# Mutations at the interface of an antibody Fv with ketosteroid isomerase

The antibody Fv covered a surface of ketosteroid isomerase from Bacteroidota where helices lie beside β-strands. Aromatic side chains clustered between these elements, bordered by charged residues and exposed backbone. All structures and outcomes described here were computed, and none was measured experimentally.

Target sequence: MKSNIETIKELYQDFSKGDTNAIKEKFAPDIEWIQMKGFPNGGHHIGFDAILKNVFQNFGDNWTSWAATIDEYVDAGESVFAIGRYKGTYAKTGKSMTSDFAHRYVLKNGKITKFTQYTDTKLVAEVME

Starting Fv: VH: QVQLVQSGAEVKKPGSSVKVSCKASGGSLSMSLVSWVRQAPGQGLEYLGWIHPSKDVTKYNEKFKGRVTITADKSTSTAYMELSSLRSEDTAVYYCARSLILYPSYNAFDYWGQGTMVTVSS VL: DVVMTQSPLSLPVTLGQPASISCRSSQSLDDDDGFTYLYWFQQRPGQSPRRLIYKVSLRDSGVPDRFSGSGSGTDFTLKISRVEAEDVGVYYCMQDLDLRATFGQGTKLEIK

In silico complex, binder last:
């Protein structure tokens, strides 16, 4: 049986490959995806289609590059935390930033039911001006 | 399952211009950079520039700046590369290639067009 | 400009035997985001390039596991554990550290 932490490690590999089918397969149908208030598209997004349109595509459409690098995974039972750093270049300004993050994933029956992002939103917002 | 389909081969005279198209079939150019790369006969690969179609931002290889113009039409999911003041040494196959900007990671040149032969001769 | 240097430029190999291609960059391709922006492409005769390996060692979907990439900093290697007839073509390394791609000269792989 695949552990929750192994599932999340595989999720970040799927992101790196752009494998949207593999990403979708790891999500519960009504997954709640919470972007931190003050971050681009901050708020709640429910289900894969909304996440794809409002979160994933938003970054691809507004940034010329974006990377989330994981420094550490923490096994917290039903939750897995991924601790890392963003790096990106905003398309309209050409400005680049880095910002530390924590991602919390809640899993049930091997599927991700909730994602919560914690990050320094000021560092991200500053390059958008 | 995205395919990049390029326009057909062209024969041009020195001093003229050529415009090559690159259409995303089975998908769109959202979340992407479209890059242009050329290959002279028997030679290696040479980068020309890219466009971010969603925000119409471009970057060019300085070697070709002033002669290369890259544009995109989001409504048709098509990118274009125009090379002006053609010389015989511009004879090459011209490729478009996609780089995917999928949150949270950028990934270069995962799909290539079939190539467009441009021949510059008198 | 980051200069990419491949060796060998010509690589005749007996079917079923291993092959190794070296790629060296004029500066480190390790970024402070923790990724290394080194890629390998295969161009079969008469075809457009195809990506084999991204970020040093990750195989694209559909690429056989006999292909592997390794390295860090400025020195990188593509290995084919067991060369097959379909592997004939030219192999390119590429860097894309600052969205300004540069390619190695290419290594032509031939069957003896």
């Amino acid at each position: 049986m695949k552990s929750n932490i192994e599932t999340i490690k595989e999720l970040y590999q799927d992101f790196s490959k752009g494998d949207t089918n593999a990403i979708k397969e790891k999500f519960a149908p009504d997954i709640e995806w919470i972007q931190m208030k003050g971050f681009p598209n901050g708020g709640h997004h429910i289900g894969f289609d909304a996440i794809l349109k409002n979160v994933f595509q938003n970054f691809g459409d507004n940034w010329t590059s974006w990377a989330a690098t994981i420094d550490e995974y923490v096994d917290a039972g039903e939750s897995v935390f991924a601790i890392g750093r963003y790096k990106g270049t905003y398309a309209k300004t050409g400005k680049s930033m880095t910002s530390d993050f924590a991602h919390r994933y809640v899993l049930k029956n091997g599927k991700i039911t909730k994602f919560t992002q914690y990050t320094d939103t000021k560092l991200v917002a500053e390059v958008m001006e | 399952q995205v395919q990049l389909v390029q326009s057909g081969a062209e024969v041009k005279k020195p001093g003229s211009s050529v415009k090559v198209s690159c259409k995303a079939s089975g998908g769109s150019l959202s979340m992407s950079l479209v890059s242009w790369v050329r290959q002279a006969p028997g030679q290696g690969l040479e980068y020309l520039g890219w466009i971010h179609p969603s925000k119409d931002v471009t970057k060019y290889n300085e070697k070709f700046k002033g002669r290369v113009t890259i544009t995109a039409d989001k409504s048709t999911s098509t990118a274009y590369m125009e090379l002006s003041s053609l010389r015989s040494e511009d004879t090459a196959v011209y490729y478009c290639a996609r780089s995917l900007i999928l949150y949270p990671s950028y990934n270069a040149f995962d799909y290539w067009g079939q190539g467009t032969m441009v021949t510059v001769s008198s | 400009d980051v200069v990419m240097t491949q060796s060998p430029l010509s690589l005749p190999v007996t079917l079923g035997q291993p092959a190794s291609i070296s790629c060296r960059s004029s500066q480190s391709l390790d970024d402070d985001d923790g990724f290394t922006y080194l890629y390998w492409f295969q161009q079969r005769p008469g075809q457009s390039p195809r990506r084999l390996i991204y970020k040093v060692s990750l195989r694209d979907s559909g690429v056989p596991d006999r292909f592997s990439g390794s390295g860090s900093g400025t020195d990188f290697t593509l290995k084919i554990s067991r060369v097959e007839a379909e592997d004939v073509g030219v192999y390119y390394c590429m860097q894309d550290l600052d969205l300004r791609a540069t390619f190695g000269q290419g290594t032509k792989l031939e069957i003896k």

Antibody residues carry the prefix HC (heavy chain) or LC (light chain), and residues without a prefix belong to the target. Numbering is sequential along each chain and follows no antibody scheme.

In the starting model, HC CDR3 reached into the aromatic cluster, HC CDR1 and CDR2 lay along the segment from Gln57 to Thr64, and aspartates of LC CDR1 paired with Lys87. Each variant was built on, and compared with, the best design up to that point, termed the reference.

## HC Asn107Trp

HC Asn107, in CDR3, formed a hydrogen bond with the backbone of Ser16. Replacing it with tryptophan made predicted binding weaker, and the starting design remained the reference.

The tryptophan kept that bond and added packing against Ser16, Lys17 and Gly18. Elsewhere in the loop, however, backbone hydrogen bonds from HC Pro104 to Ala67 and from HC Tyr106 to Trp66 disappeared. Accommodating the large ring probably shifted the loop against the target strand.

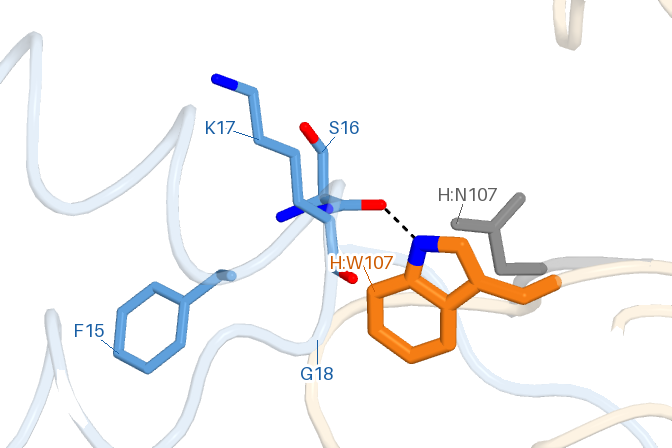
HC Asn107Trp beside Phe15, Ser16, Lys17 and Gly18, with the old side chain in gray, the new one in orange and target residues in blue. Throughout, dashed lines are the polar contacts of just the one model drawn; the text goes by what most predictions agree on, which may be fewer bonds.

## HC Leu33Tyr

HC Leu33, in CDR1, only grazed Thr64. The prediction suggested that tyrosine here would render the antibody far less potent at binding than the reference, and the mutation was dropped.

The variant could not be placed reliably on the target, so its contacts were unknown. One possibility is that the space beside Thr64 was too small for a rigid aromatic ring.

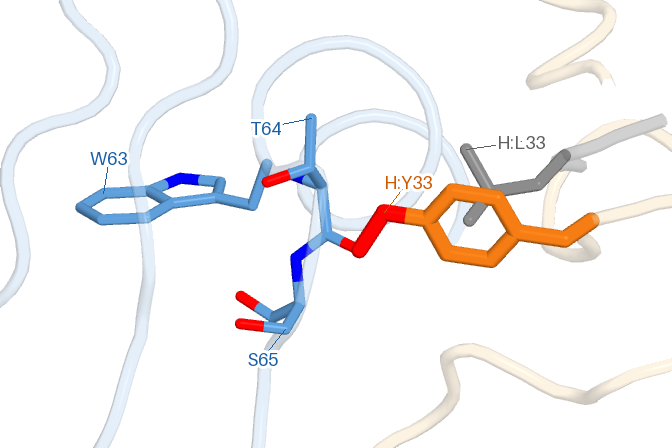
HC Leu33Tyr with target residues Trp63, Thr64 and Ser65.

## HC Lys55Arg and HC Pro104Leu

HC Lys55, in CDR2, lay against Asp61, Asn62, Ala91 and Lys92 and hydrogen-bonded to Asn62. HC Pro104, in CDR3, touched Tyr12, Phe15 and Ala68 and made backbone hydrogen bonds with Ala67 and Ala68. For the variant carrying both HC Lys55Arg and HC Pro104Leu, the computed strength of binding grew greatly, and it became the reference.

HC Leu104 kept the proline's packing partners and reached Tyr86, but lost the backbone bonds. HC Arg55 retained only packing against Asn62, Ala91 and Lys92. Nearby, HC Tyr103 exchanged its packing and hydrogen bond with Tyr86 for contact with Phe15 and Trp33, and HC Tyr106 lost its backbone bond to Trp66. Better filling of the aromatic pocket plausibly outweighed the lost hydrogen bonds, although neither mutation was tested alone and neither could be given the credit.

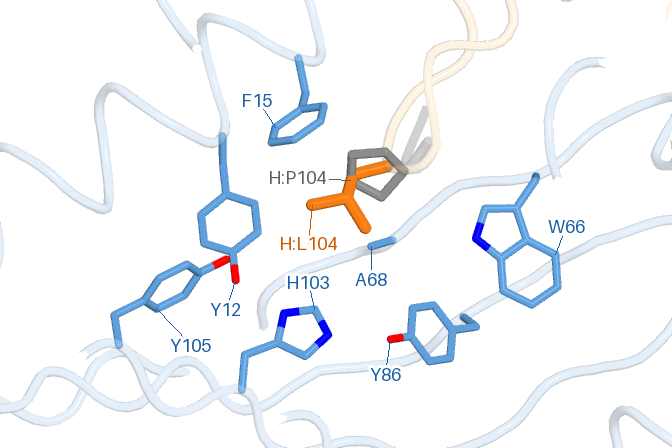
HC Pro104Leu among target residues including Tyr12, Phe15, Ala68 and Tyr86.

## HC Ile101Tyr

This mutation placed tyrosine at HC Ile101, a CDR3 residue resting against Gly60 and Thr64. Its modelled effect was a much looser hold on the target, and it was not kept.

No dependable structure of the complex emerged. Packing against a glycine brings a side chain close to the target backbone, which may have left little room for tyrosine.

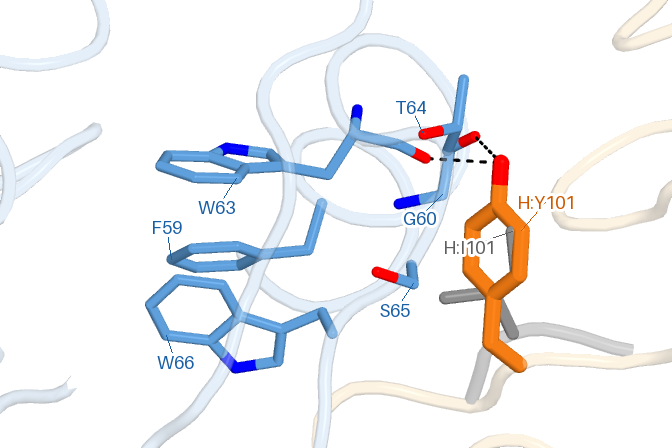
HC Ile101Tyr near Gly60, Trp63, Thr64 and Trp66 of the target.

## HC Tyr103Phe

HC Tyr103, in CDR3, sat among Phe15, Trp33, Phe56, Phe59 and Trp66. Next to the reference, the variant with phenylalanine here was predicted to bind worse, so tyrosine stayed.

The ring lost contact with Trp66 but kept its other partners. Because the two side chains differ only by a hydroxyl, that group may have helped to fill the site or orient the ring, even though it made no hydrogen bond to the target in the reference.

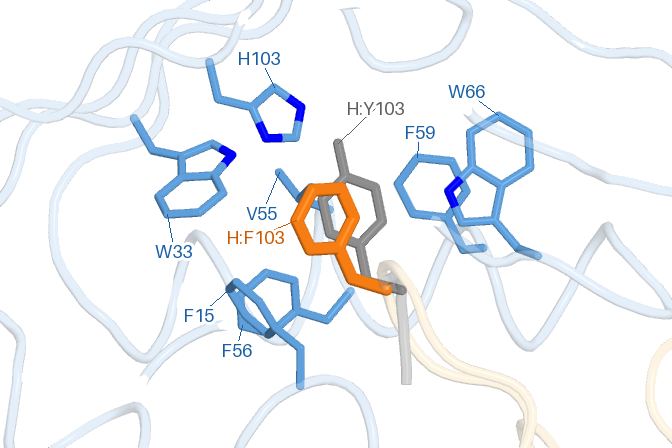
HC Tyr103Phe with Phe15, Trp33, Phe56, Phe59 and Trp66 of the target.

## HC Leu102Gln

HC Leu102, in CDR3, made only light contact with Gly18, Thr20 and Phe56. Mutation to glutamine made essentially no difference to predicted binding, and the reference was unchanged.

The glutamine brushed Gly18, Thr20 and Trp66. LC Lys55 gained a hydrogen bond to the Ser16 backbone, while the backbone of LC Asp32 lost one to Arg85. The lightly engaged position appeared to accept a polar side chain as readily as a nonpolar one of similar size.

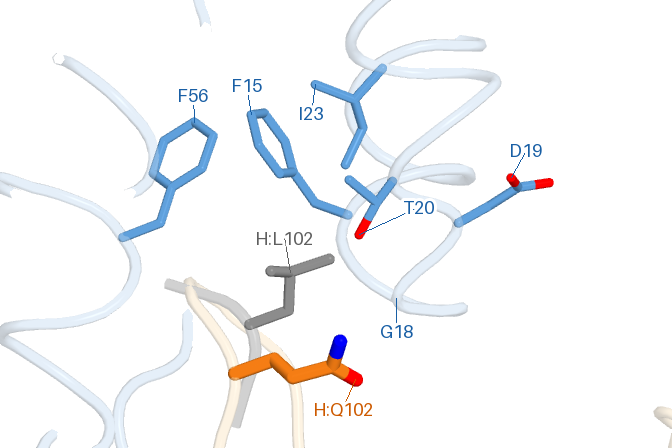
HC Leu102Gln near target residues Gly18, Thr20 and Phe56.

## HC Ile101Glu

Glutamate replaced HC Ile101, the CDR3 side chain in contact with Gly60 and Thr64. This was expected to leave the antibody a far less potent binder than the reference, and isoleucine was retained.

The bound arrangement was too uncertain to interpret. Burying a charge near the target backbone would probably be costly. Together with the tyrosine result, this suggested a need for a compact, nonpolar residue.

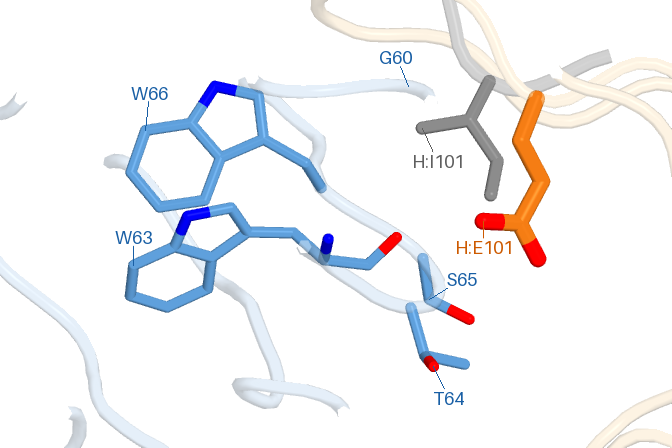
HC Ile101Glu with Gly60 and the target segment from Trp63 to Trp66.

## HC Ser54Ile

HC Ser54, in CDR2, touched Asp61 and hydrogen-bonded to it. For the isoleucine variant, the predicted strength of binding persisted at about the same level, and the mutation was not adopted.

Isoleucine still lay against Asp61 but could not form the hydrogen bond. That bond may have contributed little, as is common where water competes for polar groups.

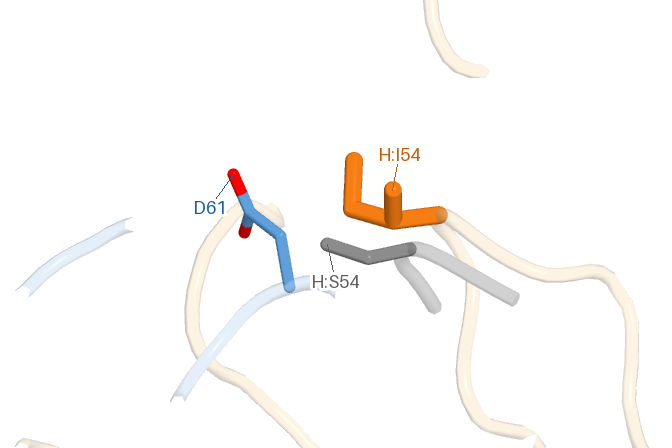
HC Ser54Ile beside target Asp61.

## HC Ser54Glu

Here the same serine, with its hydrogen bond to Asp61, was changed to glutamate. The computed hold on the target was neither appreciably tighter nor looser, and the reference again stood.

The glutamate touched Asp61, bringing like charges close together. Solvent may have screened the repulsion. Both substitutions pointed to a position where side-chain identity mattered little.

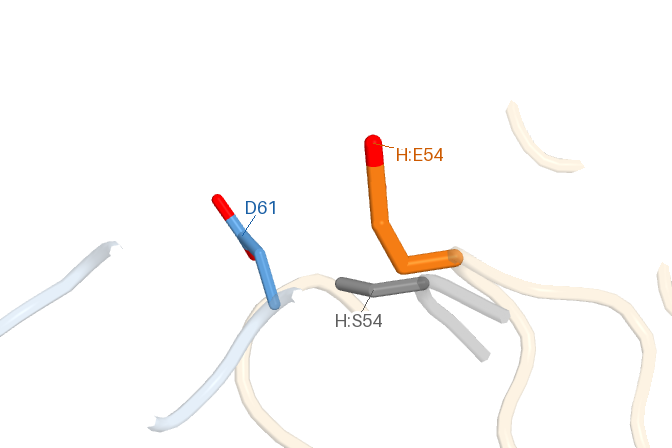
HC Ser54Glu beside target Asp61.

## HC Tyr103Leu

Leucine replaced HC Tyr103, whose ring contacted Phe15, Trp33, Phe56, Phe59 and Trp66. Compared with the reference, this variant was predicted to bind far worse and was discarded.

The leucine packed only against Phe15 and Phe56. Hydrophobic character alone seemed insufficient, since the shorter side chain did not extend to Trp33, Phe59 or Trp66.

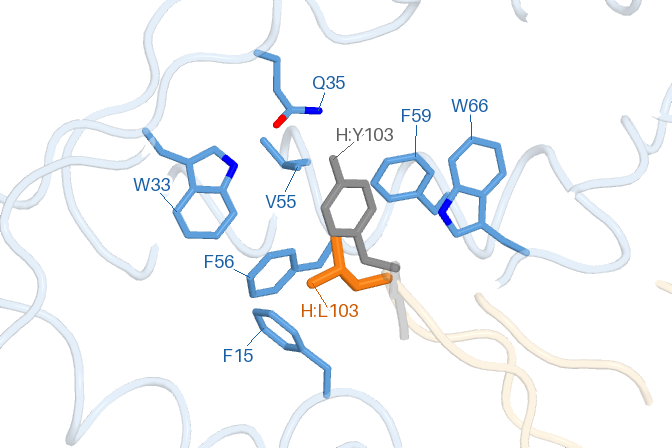
HC Tyr103Leu among target residues Phe15, Trp33, Gln35, Phe56, Phe59 and Trp66.

## HC Tyr103Ile

Isoleucine was placed in the same aromatic surroundings of HC Tyr103. The mutation made modelled binding much weaker, and the reference kept its tyrosine.

Contacts again narrowed to Phe15 and Phe56. A β-branched aliphatic side chain apparently could not replace the reach and flat surface of the ring either.

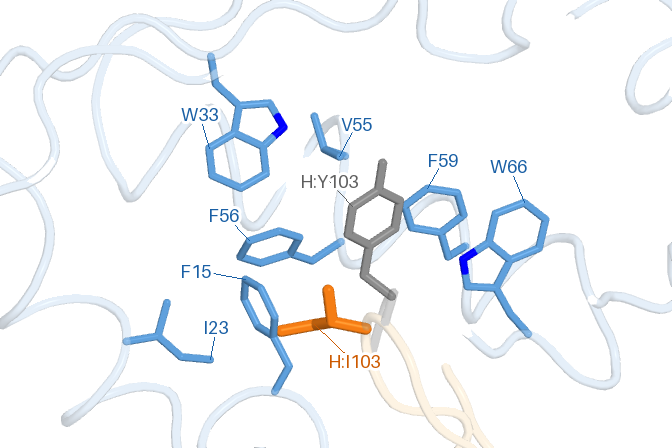
HC Tyr103Ile with Phe15, Ile23, Trp33, Phe56 and Phe59 of the target.

## HC Tyr103Met and HC Leu104Ile

This variant altered adjacent CDR3 residues: HC Tyr103, in its aromatic cluster, and HC Leu104, which touched Tyr12, Phe15, Ala68 and Tyr86. The prediction indicated that methionine and isoleucine together would render the antibody less potent at binding, and neither was carried forward.

HC Met103 still reached Phe15, Trp33, Phe56 and Phe59, and its backbone hydrogen-bonded to Trp66 in place of the former packing. HC Ile104 packed only against Tyr12 and Phe15 but gained a backbone bond with Ala68. Reduced packing may have outweighed the new bonds, though the shares of the two mutations could not be separated.

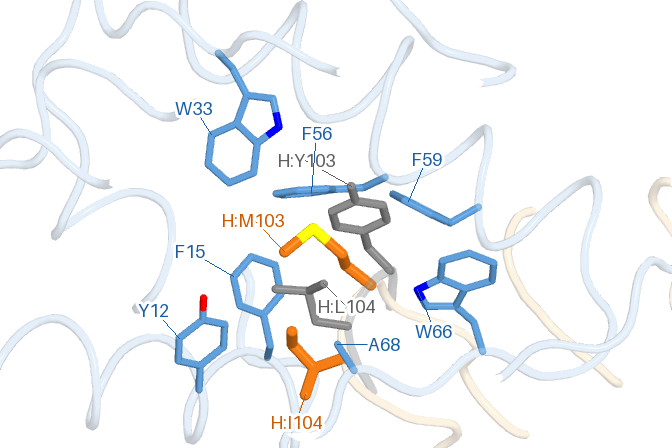
HC Tyr103Met and HC Leu104Ile with target residues Tyr12, Phe15, Trp33, Phe56, Phe59, Trp66 and Ala68.

## HC Tyr103Val

Valine replaced HC Tyr103 between Phe15, Trp33, Phe56, Phe59 and Trp66. For this variant, the computed strength of binding shrank, leaving the reference in place.

Valine contacted only Phe15 and Phe56, as leucine and isoleucine had, which again suggested an underfilled pocket. The contacts did not explain why its penalty was smaller than theirs.

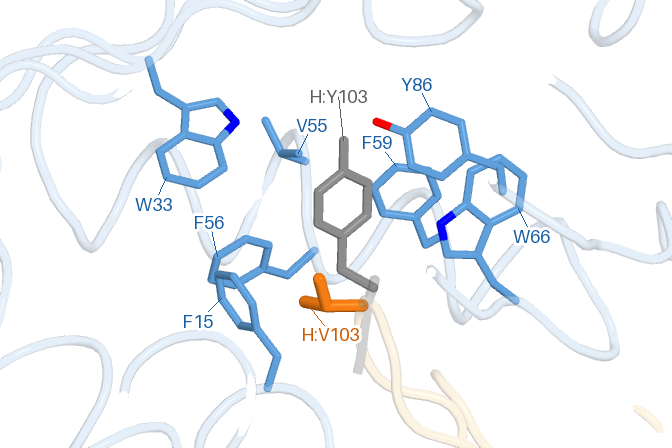
HC Tyr103Val among Phe15, Trp33, Phe56, Phe59 and Trp66 of the target.

## HC Leu104Phe

The mutation put phenylalanine at HC Leu104, which lay against Tyr12, Phe15, Ala68 and Tyr86. The predicted effect was a tighter hold on the target, and the variant became the reference.

The ring kept all of these partners and extended to Trp33, His103 and Phe115, while its backbone hydrogen-bonded with that of Ala68. The pocket probably had space left beyond the leucine, and its aromatic lining would suit a phenyl ring.

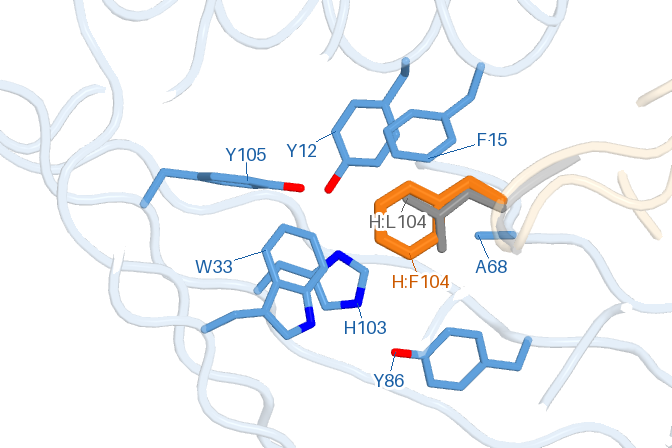
HC Leu104Phe with target residues Tyr12, Phe15, Trp33, Ala68, Tyr86 and His103.

## LC Leu99Gln

LC Leu99, in CDR3, made only marginal contact with Thr64 and Ser65 in the reference. Next to that design, the glutamine variant was predicted to bind better, and it took over as the reference.

The glutamine formed a hydrogen bond with the backbone of Thr64. Its amide likely satisfied an exposed polar group on the strand, which leucine could not do.

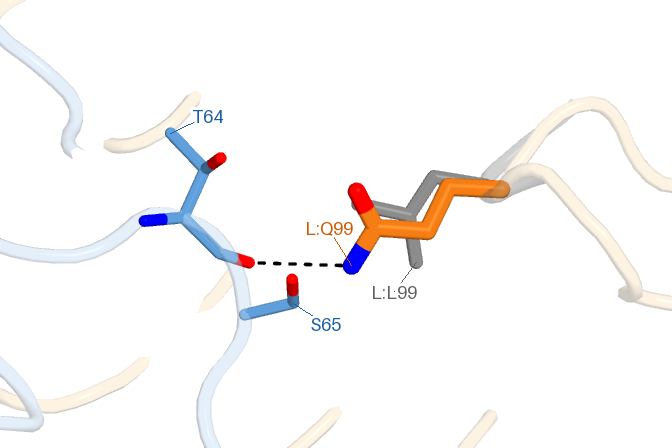
LC Leu99Gln beside target residues Thr64 and Ser65.

## HC His52Tyr and HC Phe104Ala

HC His52, in CDR2, hydrogen-bonded to the backbone of Gly60 and Trp63 and lay against Asp61, Trp63 and Thr64. HC Phe104 contacted Tyr12, Phe15, Trp33, Ala68, His103 and Phe115, with a backbone bond to Ala68. Together, HC His52Tyr and HC Phe104Ala made predicted binding far weaker, and both were rejected.

The model gave no trustworthy placement for this variant. Alanine would be expected to leave much of the pocket empty, and tyrosine might not reproduce the histidine's hydrogen bonds. Either or both could have caused the loss.

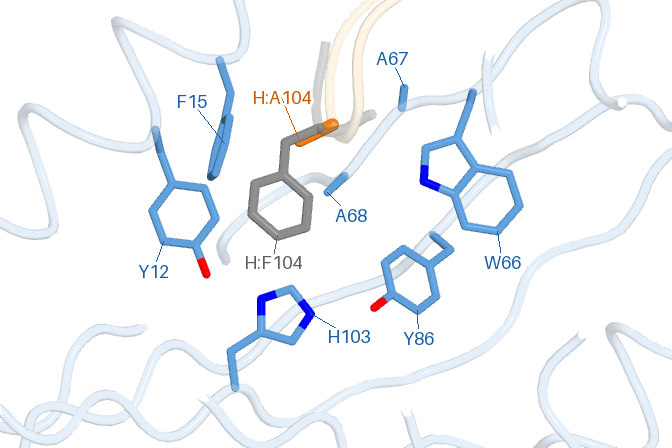
HC Phe104Ala with Tyr12, Phe15, Ala68, Tyr86 and His103 of the target.

## The resulting design

The best design overall carried HC Lys55Arg, HC Pro104Phe (reached by way of leucine) and LC Leu99Gln. It was predicted to bind far better than the starting Fv, and its interface was modelled with confidence.

Final Fv: VH: QVQLVQSGAEVKKPGSSVKVSCKASGGSLSMSLVSWVRQAPGQGLEYLGWIHPSRDVTKYNEKFKGRVTITADKSTSTAYMELSSLRSEDTAVYYCARSLILYFSYNAFDYWGQGTMVTVSS VL: DVVMTQSPLSLPVTLGQPASISCRSSQSLDDDDGFTYLYWFQQRPGQSPRRLIYKVSLRDSGVPDRFSGSGSGTDFTLKISRVEAEDVGVYYCMQDLDQRATFGQGTKLEIK

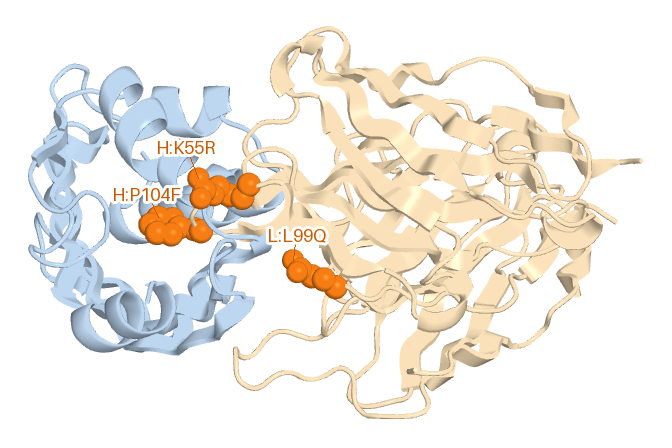
The whole final complex, with the target in pale blue, the antibody in pale orange and side chains that differ from the start as orange spheres.

## What the predictions favored

Above all, the predictions favored a pair of aromatic CDR3 side chains in the target's aromatic pocket. At HC 103, tyrosine outperformed every replacement tried. In the final model it packed against Trp33, Val55, Phe56, Phe59 and Trp66 and hydrogen-bonded to Gln35. At HC 104, phenylalanine was preferred to leucine and reached as far as His103 and Phe115.

Around Gly60 and Thor64, the favored residues were aliphatic at HC Leu33 and HC Ile101, with a glutamine at LC 99 to bond to the target backbone. The hydrogen bonds from HC His52 to that segment and the salt bridge from LC Asp31 to Lys87 were present in the final model, but their contributions were not isolated, nor was that of HC Arg55. HC 54 and HC 102 tolerated the substitutions tried without benefiting from them.

The predictions argued against branched aliphatic residues at HC 103, tyrosine at HC 33 or HC 101, glutamate at HC 101 and tryptophan at HC 107. Added aromatic bulk was rewarded only within the pocket, where the target appeared to have room for it.